Interviewer: What surface of the target does this binder cover?

Designer: A largely helical face of a lysozyme from Pseudomonadota, where hydrophobic side chains lie among charged ones. The binder is a nanobody. Every structure here is computed, and each effect comes from comparing predicted interfaces, not from measurement.

Interviewer: The target sequence is: MGVGHTGSDVRKGQTITREQSQALLSADLARFEGAVNRLGGKMTQGQFDALVSFAFNLGIGALAKSTLLKKHQAGDYAGAAKEFARWNKAGGKVLAGLVKRRAAEAALYQA

The starting nanobody is: QVQLVESGGGLVQPGGSLRLSCAASGFRLLYLVSTWVRQAPGKGPEWIADIRLHITTNRDDSTKGRFTISRDNAKNTLYLQMTSLKPEDTALYYCTAKPPPGYPGGRDIEYRGPGTQVTVSS

Predicted complex (target, then binder):
Amino acid sequence: MGVGHTGSDVRKGQTITREQSQALLSADLARFEGAVNRLGGKMTQGQFDALVSFAFNLGIGALAKSTLLKKHQAGDYAGAAKEFARWNKAGGKVLAGLVKRRAAEAALYQA
Amino acid sequence: QVQLVESGGGLVQPGGSLRLSCAASGFRLLYLVSTWVRQAPGKGPEWIADIRLHITTNRDDSTKGRFTISRDNAKNTLYLQMTSLKPEDTALYYCTAKPPPGYPGGRDIEYRGPGTQVTVSS
């Protein structure tokens, strides 16, 4: 798992409230949106949403180092769209849910 | 402040249709797993369907084929299109949103609206 924000493993905090957990998620979403804005430059709404979804699921670091982002930054949007499919594993195993999520993100990116 | 607010419920005759709405503020639903849930008096919650990005999953066999979940990203609003309504569909319908599987600590995070009542009766 290559997420950009660990939340310090909220479950291990034991005393964190529902409100604190929701605040952490809200902060993470804002942080991912900010990072994608900085990394992606001018984007369509679909491109922005897909990249934020990718970063939220896999981490901003994974996005930042990805061939996906390199192609996006170079204006190769068709190539970038194809790169989503490469990110379909958790714990070394291809997961059907991630395959579906990446396909949905690629479609959103091209919308 | 994060809020989910449902609307569109009401009294409808058997065989009728309704479209429920769940308007979200404070975060974008697109990034989350959004779910419609219903609860009839004296019963436990029934998870009807969820949507994440553009992927939908029907979780309740009794509504499969009759109820369709969707989302309008521009309005940040989740929908449940209900058709062929039956008296047994009478319940409080509410939406939830939570981070996708794999987000650290995510299983402890869930937003829920107050719900909208659907009553199917002659």
């Amino acid at each position: 798992m290559g997420v950009g924000h660990t939340g310090s493993d909220v479950r291990k905090g034991q005393t964190i409230t529902r409100e604190q957990s929701q605040a952490l998620l809200s902060a993470d979403l804002a942080r991912f949106e900010g990072a994608v804005n900085r990394l992606g430059g001018k984007m369509t709404q679909g491109q922005f949403d897909a990249l934020v979804s990718f970063a939220f699921n896999l981490g901003i670091g994974a996005l930042a180092k990805s061939t996906l982002l390199k192609k996006h930054q170079a204006g190769d949007y068709a190539g970038a769209a194809k790169e989503f499919a490469r990110w379909n594993k958790a714990g070394g195993k291809v997961l059907a849910g991630l395959v579906k999520r990446r396909a949905a993100e690629a479609a959103l990116y091209q919308a | 402040q994060v809020q989910l607010v449902e609307s569109g419920g009401g009294l409808v005759q058997p065989g009728g249709s309704l479209r429920l709405s769940c308007a979200a503020s404070g975060f974008r639903l697109l990034y989350l797993v959004s779910t419609w849930v219903r609860q009839a008096p004296g019963k436990g919650p029934e998870w009807i369907a969820d949507i994440r990005l553009h992927i939908t999953t029907n979780r309740d066999d009794s509504t499969k084929g009759r109820f369709t979940i969707s989302r309008d990203n521009a309005k940040n609003t989740l929908y449940l299109q209900m058709t062929s309504l039956k008296p047994e569909d009478t319940a409080l319908y509410y939406c939830t949103a939570k981070p996708p599987p794999g987000y650290p600590g995510g299983r402890d995070i869930e937003y829920r609206g107050p719900g909208t009542q659907v009553t199917v009766s002659s």

Numbering runs sequentially along each chain, with no antibody scheme. Would I regret ordering the binder with Leu53 to Tyr and Gly102 to Tyr?

Designer: Probably; predicted binding gets worse. In the template, meaning the best design so far, Leu53 of CDR2 rests against the target's Arg101, Ala104 and Glu105, while Gly102 of CDR3 grazes target Met1. The tyrosines may be too bulky, but this design has no reliable pose to show it.

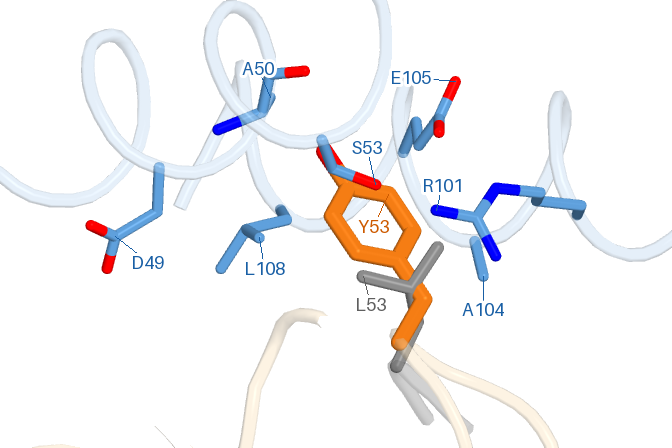
Leu53 to Tyr is overlaid on the earlier pose, with the old side chain gray, the new one orange and target residues, including Arg101, Ala104 and Glu105, blue. Dashes in these pictures mark polar contacts in a single prediction; the text counts only contacts that most of the models share.

Interviewer: Do Tyr31 to Lys and Tyr103 to Arg bring stronger binding than the template's?

Designer: No, binding is predicted to weaken. Tyr31 in CDR1 lies against target Leu29, Val52 and Ser53 and hydrogen-bonds to Glu33 and Asp49. Tyr103 in CDR3 meets target Leu25 and Phe56 and hydrogen-bonds to Asp28. The new pose is uncertain, but flexible cations may replace those rings poorly, even near acids.

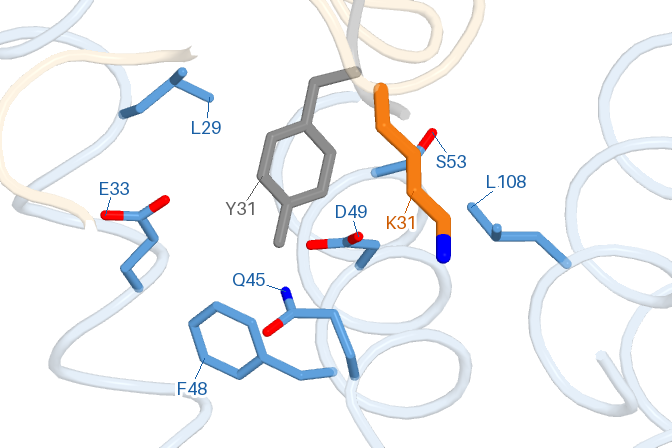
Tyr31 to Lys is shown with target Leu29, Glu33 and Asp49.

Interviewer: What's the binding outcome of Arg28 to Tyr with Pro100 to Ala?

Designer: A predicted reduction. Arg28 in CDR1 forms a salt bridge with target Asp49, and Pro100 in CDR3 sits against target Phe56 and Arg101. Tyrosine lacks the charge and alanine offers less surface, so either could be responsible. The new contacts can't be placed with confidence.

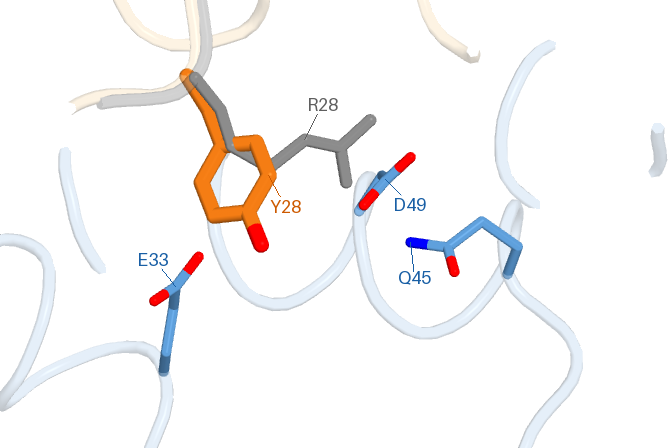
Arg28 to Tyr is overlaid on the earlier pose beside target Glu33, Gln45 and Asp49.

Interviewer: Are Leu30 to Gly and Leu53 to Gly substitutions I'd regret?

Designer: Probably; modelled binding falls. Leu30 in CDR1 covers target Asp49 and Leu108, and binder Leu53 covers the helix around target Ala104. Glycine removes both side chains and loosens the backbone, which may be why no dependable pose emerges.

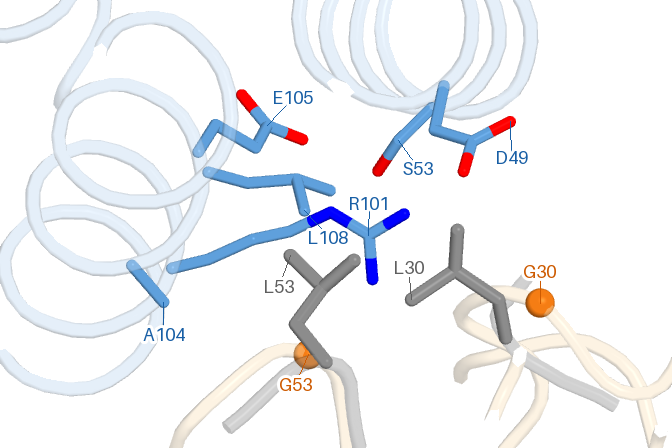
Leu30 to Gly and Leu53 to Gly are overlaid on the earlier pose near target Asp49, Ala104 and Leu108.

Interviewer: Does Arg52 to Glu strengthen binding?

Designer: Yes, stronger binding is predicted. Arginine at this CDR2 position has no lasting contact, whereas glutamate lies against target Arg101 and forms a salt bridge with it. Replacing a like charge with an opposite one plausibly explains the gain. Binder Pro99 also picks up target Phe56, and binder Ile109 reaches target Val3. This design becomes the template.

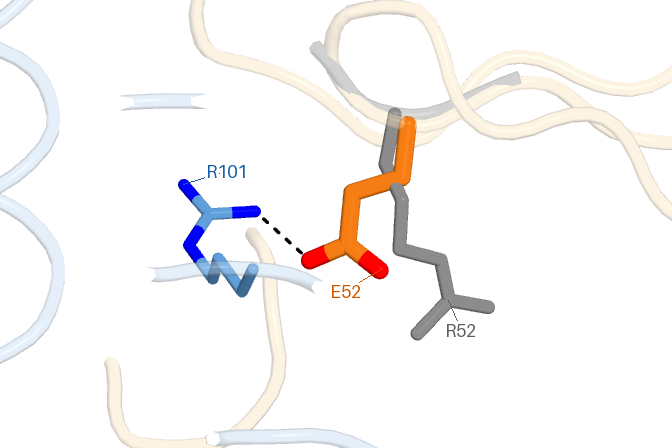
Arg52 to Glu is shown with target Arg101.

Interviewer: What comes of Leu32 to Ile with Pro100 to Ser?

Designer: A reduction in computed binding. Leu32 in CDR1 touches target Phe56, and isoleucine loses that contact. Serine only brushes target Phe56, Asn57 and Arg101, and the pose shifts. Both substitutions thin the cover over that phenylalanine, a likely cost.

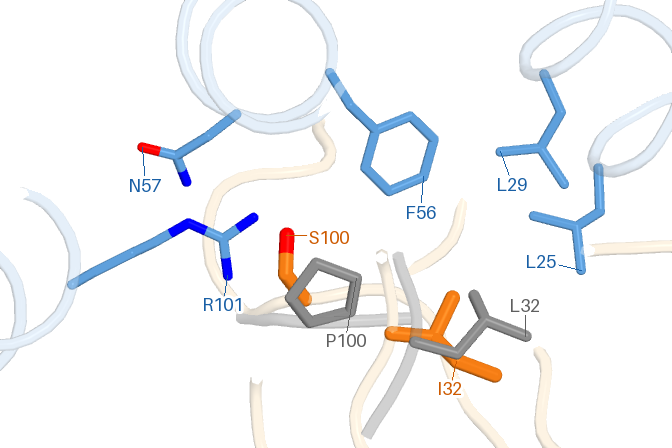
Leu32 to Ile and Pro100 to Ser are shown with target Phe56, Asn57 and Arg101.

Interviewer: Would I regret Pro101 to Glu with Asp108 to Ser?

Designer: No, predicted binding improves, and both CDR3 substitutions join the template. Binder Glu101 keeps proline's backbone hydrogen bond to target Asn57, while adding packing against Leu95 and a hydrogen bond to the Gly97 backbone. The pose shifts, and binder Tyr31 gains a backbone hydrogen bond to target Arg101. Binder position 108 has no stable contact before or after, though its contribution can't be separated.

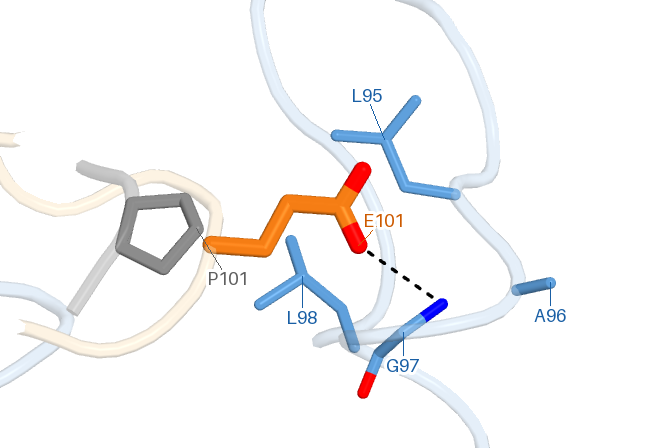
Pro101 to Glu is shown with target Leu95, Gly97 and Leu98.

Interviewer: Does Leu30 to Phe bind more strongly than the template?

Designer: No; predicted binding about matches it, so leucine stays. The ring keeps target Asp49 and reaches Leu108, which leucine no longer does in this template. Meanwhile binder Arg28 trades its salt bridge from target Asp49 to Glu33, apparently a rearrangement without net benefit.

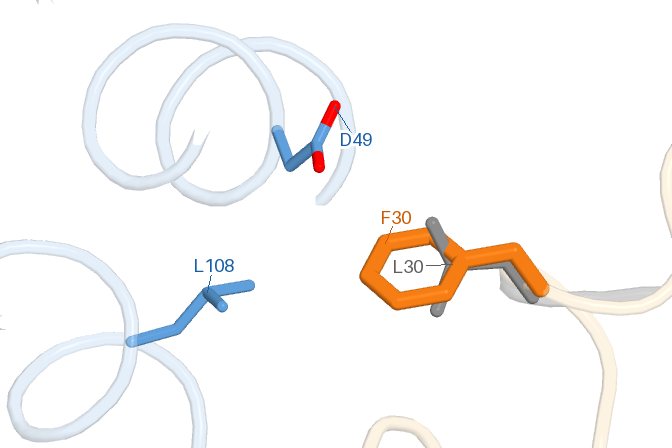
Leu30 to Phe is shown with target Asp49 and Leu108.

Interviewer: What's the outcome of Pro104 to Arg?

Designer: No meaningful shift in predicted binding. This CDR3 proline skims target Asn57, while arginine leans on target Leu58, and the binder's framework Val2 meets target Gln22. The contacts don't explain why that brings no gain. The template stands.

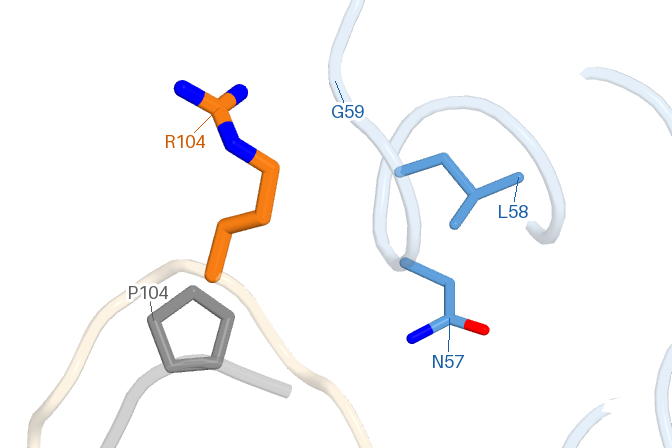
Pro104 to Arg is shown with target Asn57, Leu58 and Gly59.

Interviewer: Would I regret ordering Ile55 to Leu with Tyr111 to Trp?

Designer: Not really; expected binding is essentially unchanged, and neither is kept. Position 55 in CDR2 still meets target Lys100 and Ala104, and position 111 in CDR3 still meets target Gln22 and Leu25. Similar side chains seem to do similar jobs. Binder Tyr31 gains contact with target Asp49, while binder Glu101 loses its bond to target Gly97.

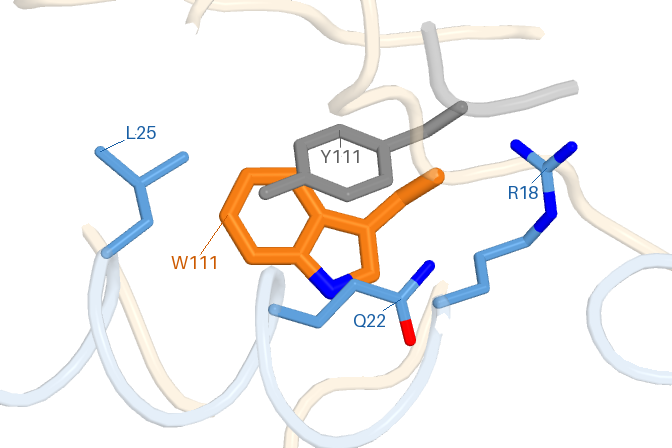
Tyr111 to Trp is shown with target Arg18, Gln22 and Leu25.

Interviewer: Do Val33 to Glu and Glu52 to Arg bring stronger binding?

Designer: No, predicted binding weakens greatly. Restoring arginine removes the salt bridge to target Arg101, and glutamate at CDR1 position 33, like valine, hardly reaches that residue. The pose moves, and binder Glu101 loses its bond to target Gly97. An acid apparently needs precise placement to help.

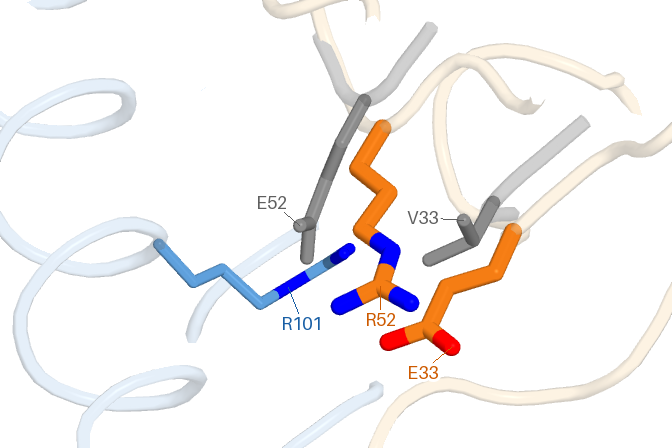
Val33 to Glu and Glu52 to Arg are shown with target Arg101.

Interviewer: How does binding fare with Tyr31 to Arg and Val33 to Trp?

Designer: A large reduction is predicted, with no trustworthy pose. The template's Tyr31 nestles among target Leu29, Val52, Ser53 and Phe56, a mostly nonpolar patch that probably suits arginine poorly. Binder Val33 only grazes target Arg101, but tryptophan there could crowd its neighbours.

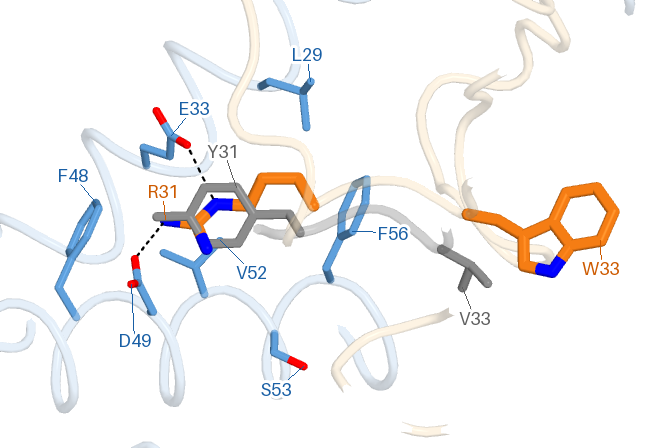
Tyr31 to Arg and Val33 to Trp are shown with target Leu29, Val52 and Phe56.

Interviewer: Is Glu52 to Ser with Ile55 to Thr an order I'd regret?

Designer: Probably; computed binding gets worse. Serine gives up the salt bridge to target Arg101. Threonine scarcely reaches target Lys100, where isoleucine covers both it and Ala104. As the pose shifts, binder Leu53 also leaves target Arg101, so lost charge and lost packing may both matter.

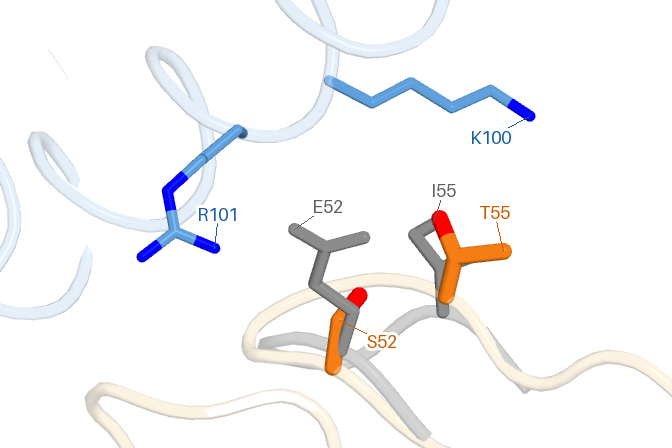
Glu52 to Ser and Ile55 to Thr are shown near target Lys100 and Arg101, with the old binder overlaid on the new pose.

Interviewer: Do Pro104 to Gln and Ile109 to Phe strengthen binding over the template's?

Designer: Yes, the prediction is stronger binding, and both carry forward. Gln104 lies against target Asn57 and Leu58, with a backbone-to-backbone hydrogen bond to Asn57. In CDR3, Ile109 only skims target Ser21 and Leu25, whereas phenylalanine settles onto the hydrophobic Val3, Leu25 and Phe56. Binder Val2 gains target Gln22, though binder Tyr103 loses target Leu25 and Asp28. Either substitution could drive the improvement.

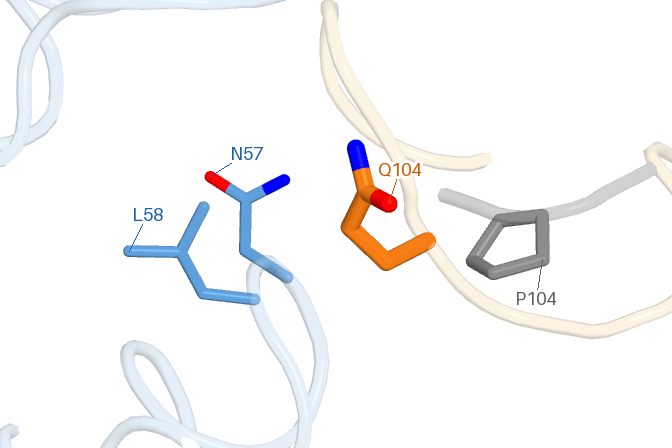
Pro104 to Gln is shown with target Asn57 and Leu58.

Interviewer: What's the binding outcome of His54 to Asp?

Designer: A predicted reduction. This CDR2 histidine rests on target Ala104, which aspartate hardly reaches. A short, charged side chain is probably a poor partner for that methyl group. The pose shifts too, breaking the hydrogen bonds from binder Gly26 and Glu101 to target Ser26 and Gly97, respectively.

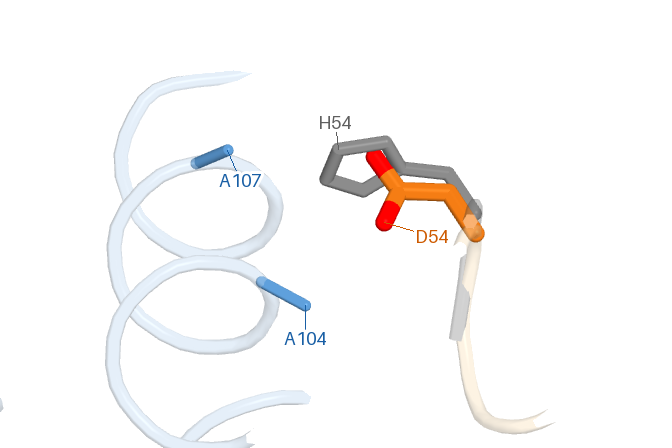
His54 to Asp is shown with target Ala104 and Ala107.

Interviewer: Would I regret Arg28 to Leu with Leu53 to Arg?

Designer: Probably; predicted binding gets far worse. Leucine can't keep the salt bridge to target Asp49, and arginine puts a positive charge where binder Leu53 fits against target Arg101, Ala104 and Glu105. Either might be costly, though without a credible pose that remains inference.

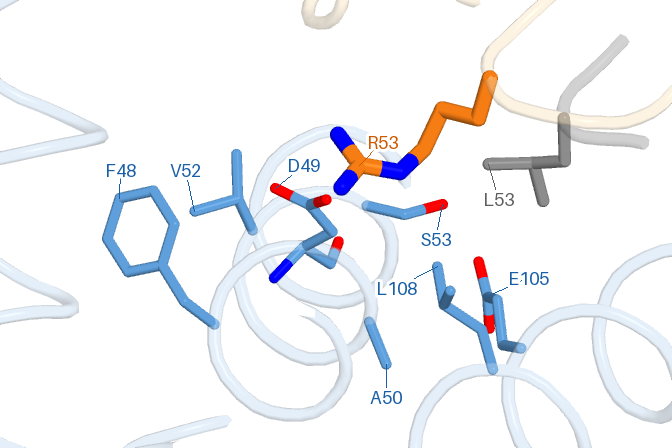
Leu53 to Arg is shown with target Asp49, Glu105 and Leu108.

Interviewer: Which design comes out best overall?

Designer: The one combining Arg52 to Glu, Pro101 to Glu, Pro104 to Gln, Asp108 to Ser and Ile109 to Phe. It is predicted to bind far better than the start, with a confidently modelled interface.

Its sequence is: QVQLVESGGGLVQPGGSLRLSCAASGFRLLYLVSTWVRQAPGKGPEWIADIELHITTNRDDSTKGRFTISRDNAKNTLYLQMTSLKPEDTALYYCTAKPPEGYQGGRSFEYRGPGTQVTVSS

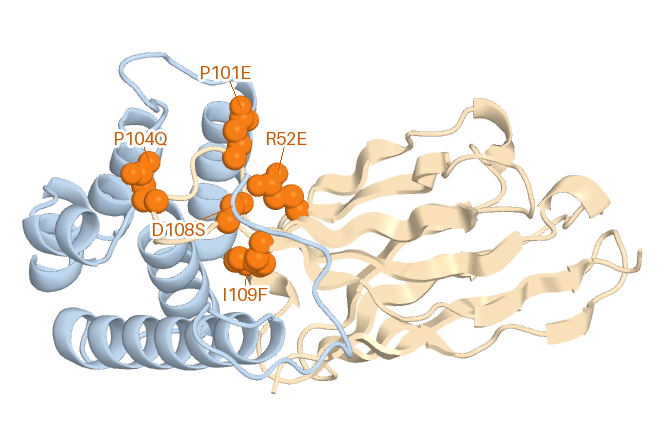
The final complex shows the target in pale blue and the binder in pale orange, with side chains that differ from the start as orange spheres.

Interviewer: So what does this target want from a binder?

Designer: The predictions favor an acid at binder position 52, facing target Arg101, with the binder's Leu53, His54 and an aliphatic residue at 55 covering the helix around target Ala104. In CDR1, they favor Arg28 near target Asp49, a hydrophobic residue at 30 and tyrosine at 31.

Target Phe56 is best surrounded by rings and nonpolar side chains, here the binder's Tyr31, Leu32, Pro100, Tyr103 and Phe109. Binder Glu101 and Gln104 supply hydrogen bonds around target Asn57 and Gly97. Many of these preferences rest on paired substitutions, so individual credit is tentative.

The predictions argue against arginine at binder position 52 and aspartate at 54, and against designs that shrink the packing side chains or put positive charges in place of Tyr31, Leu53 or Tyr103.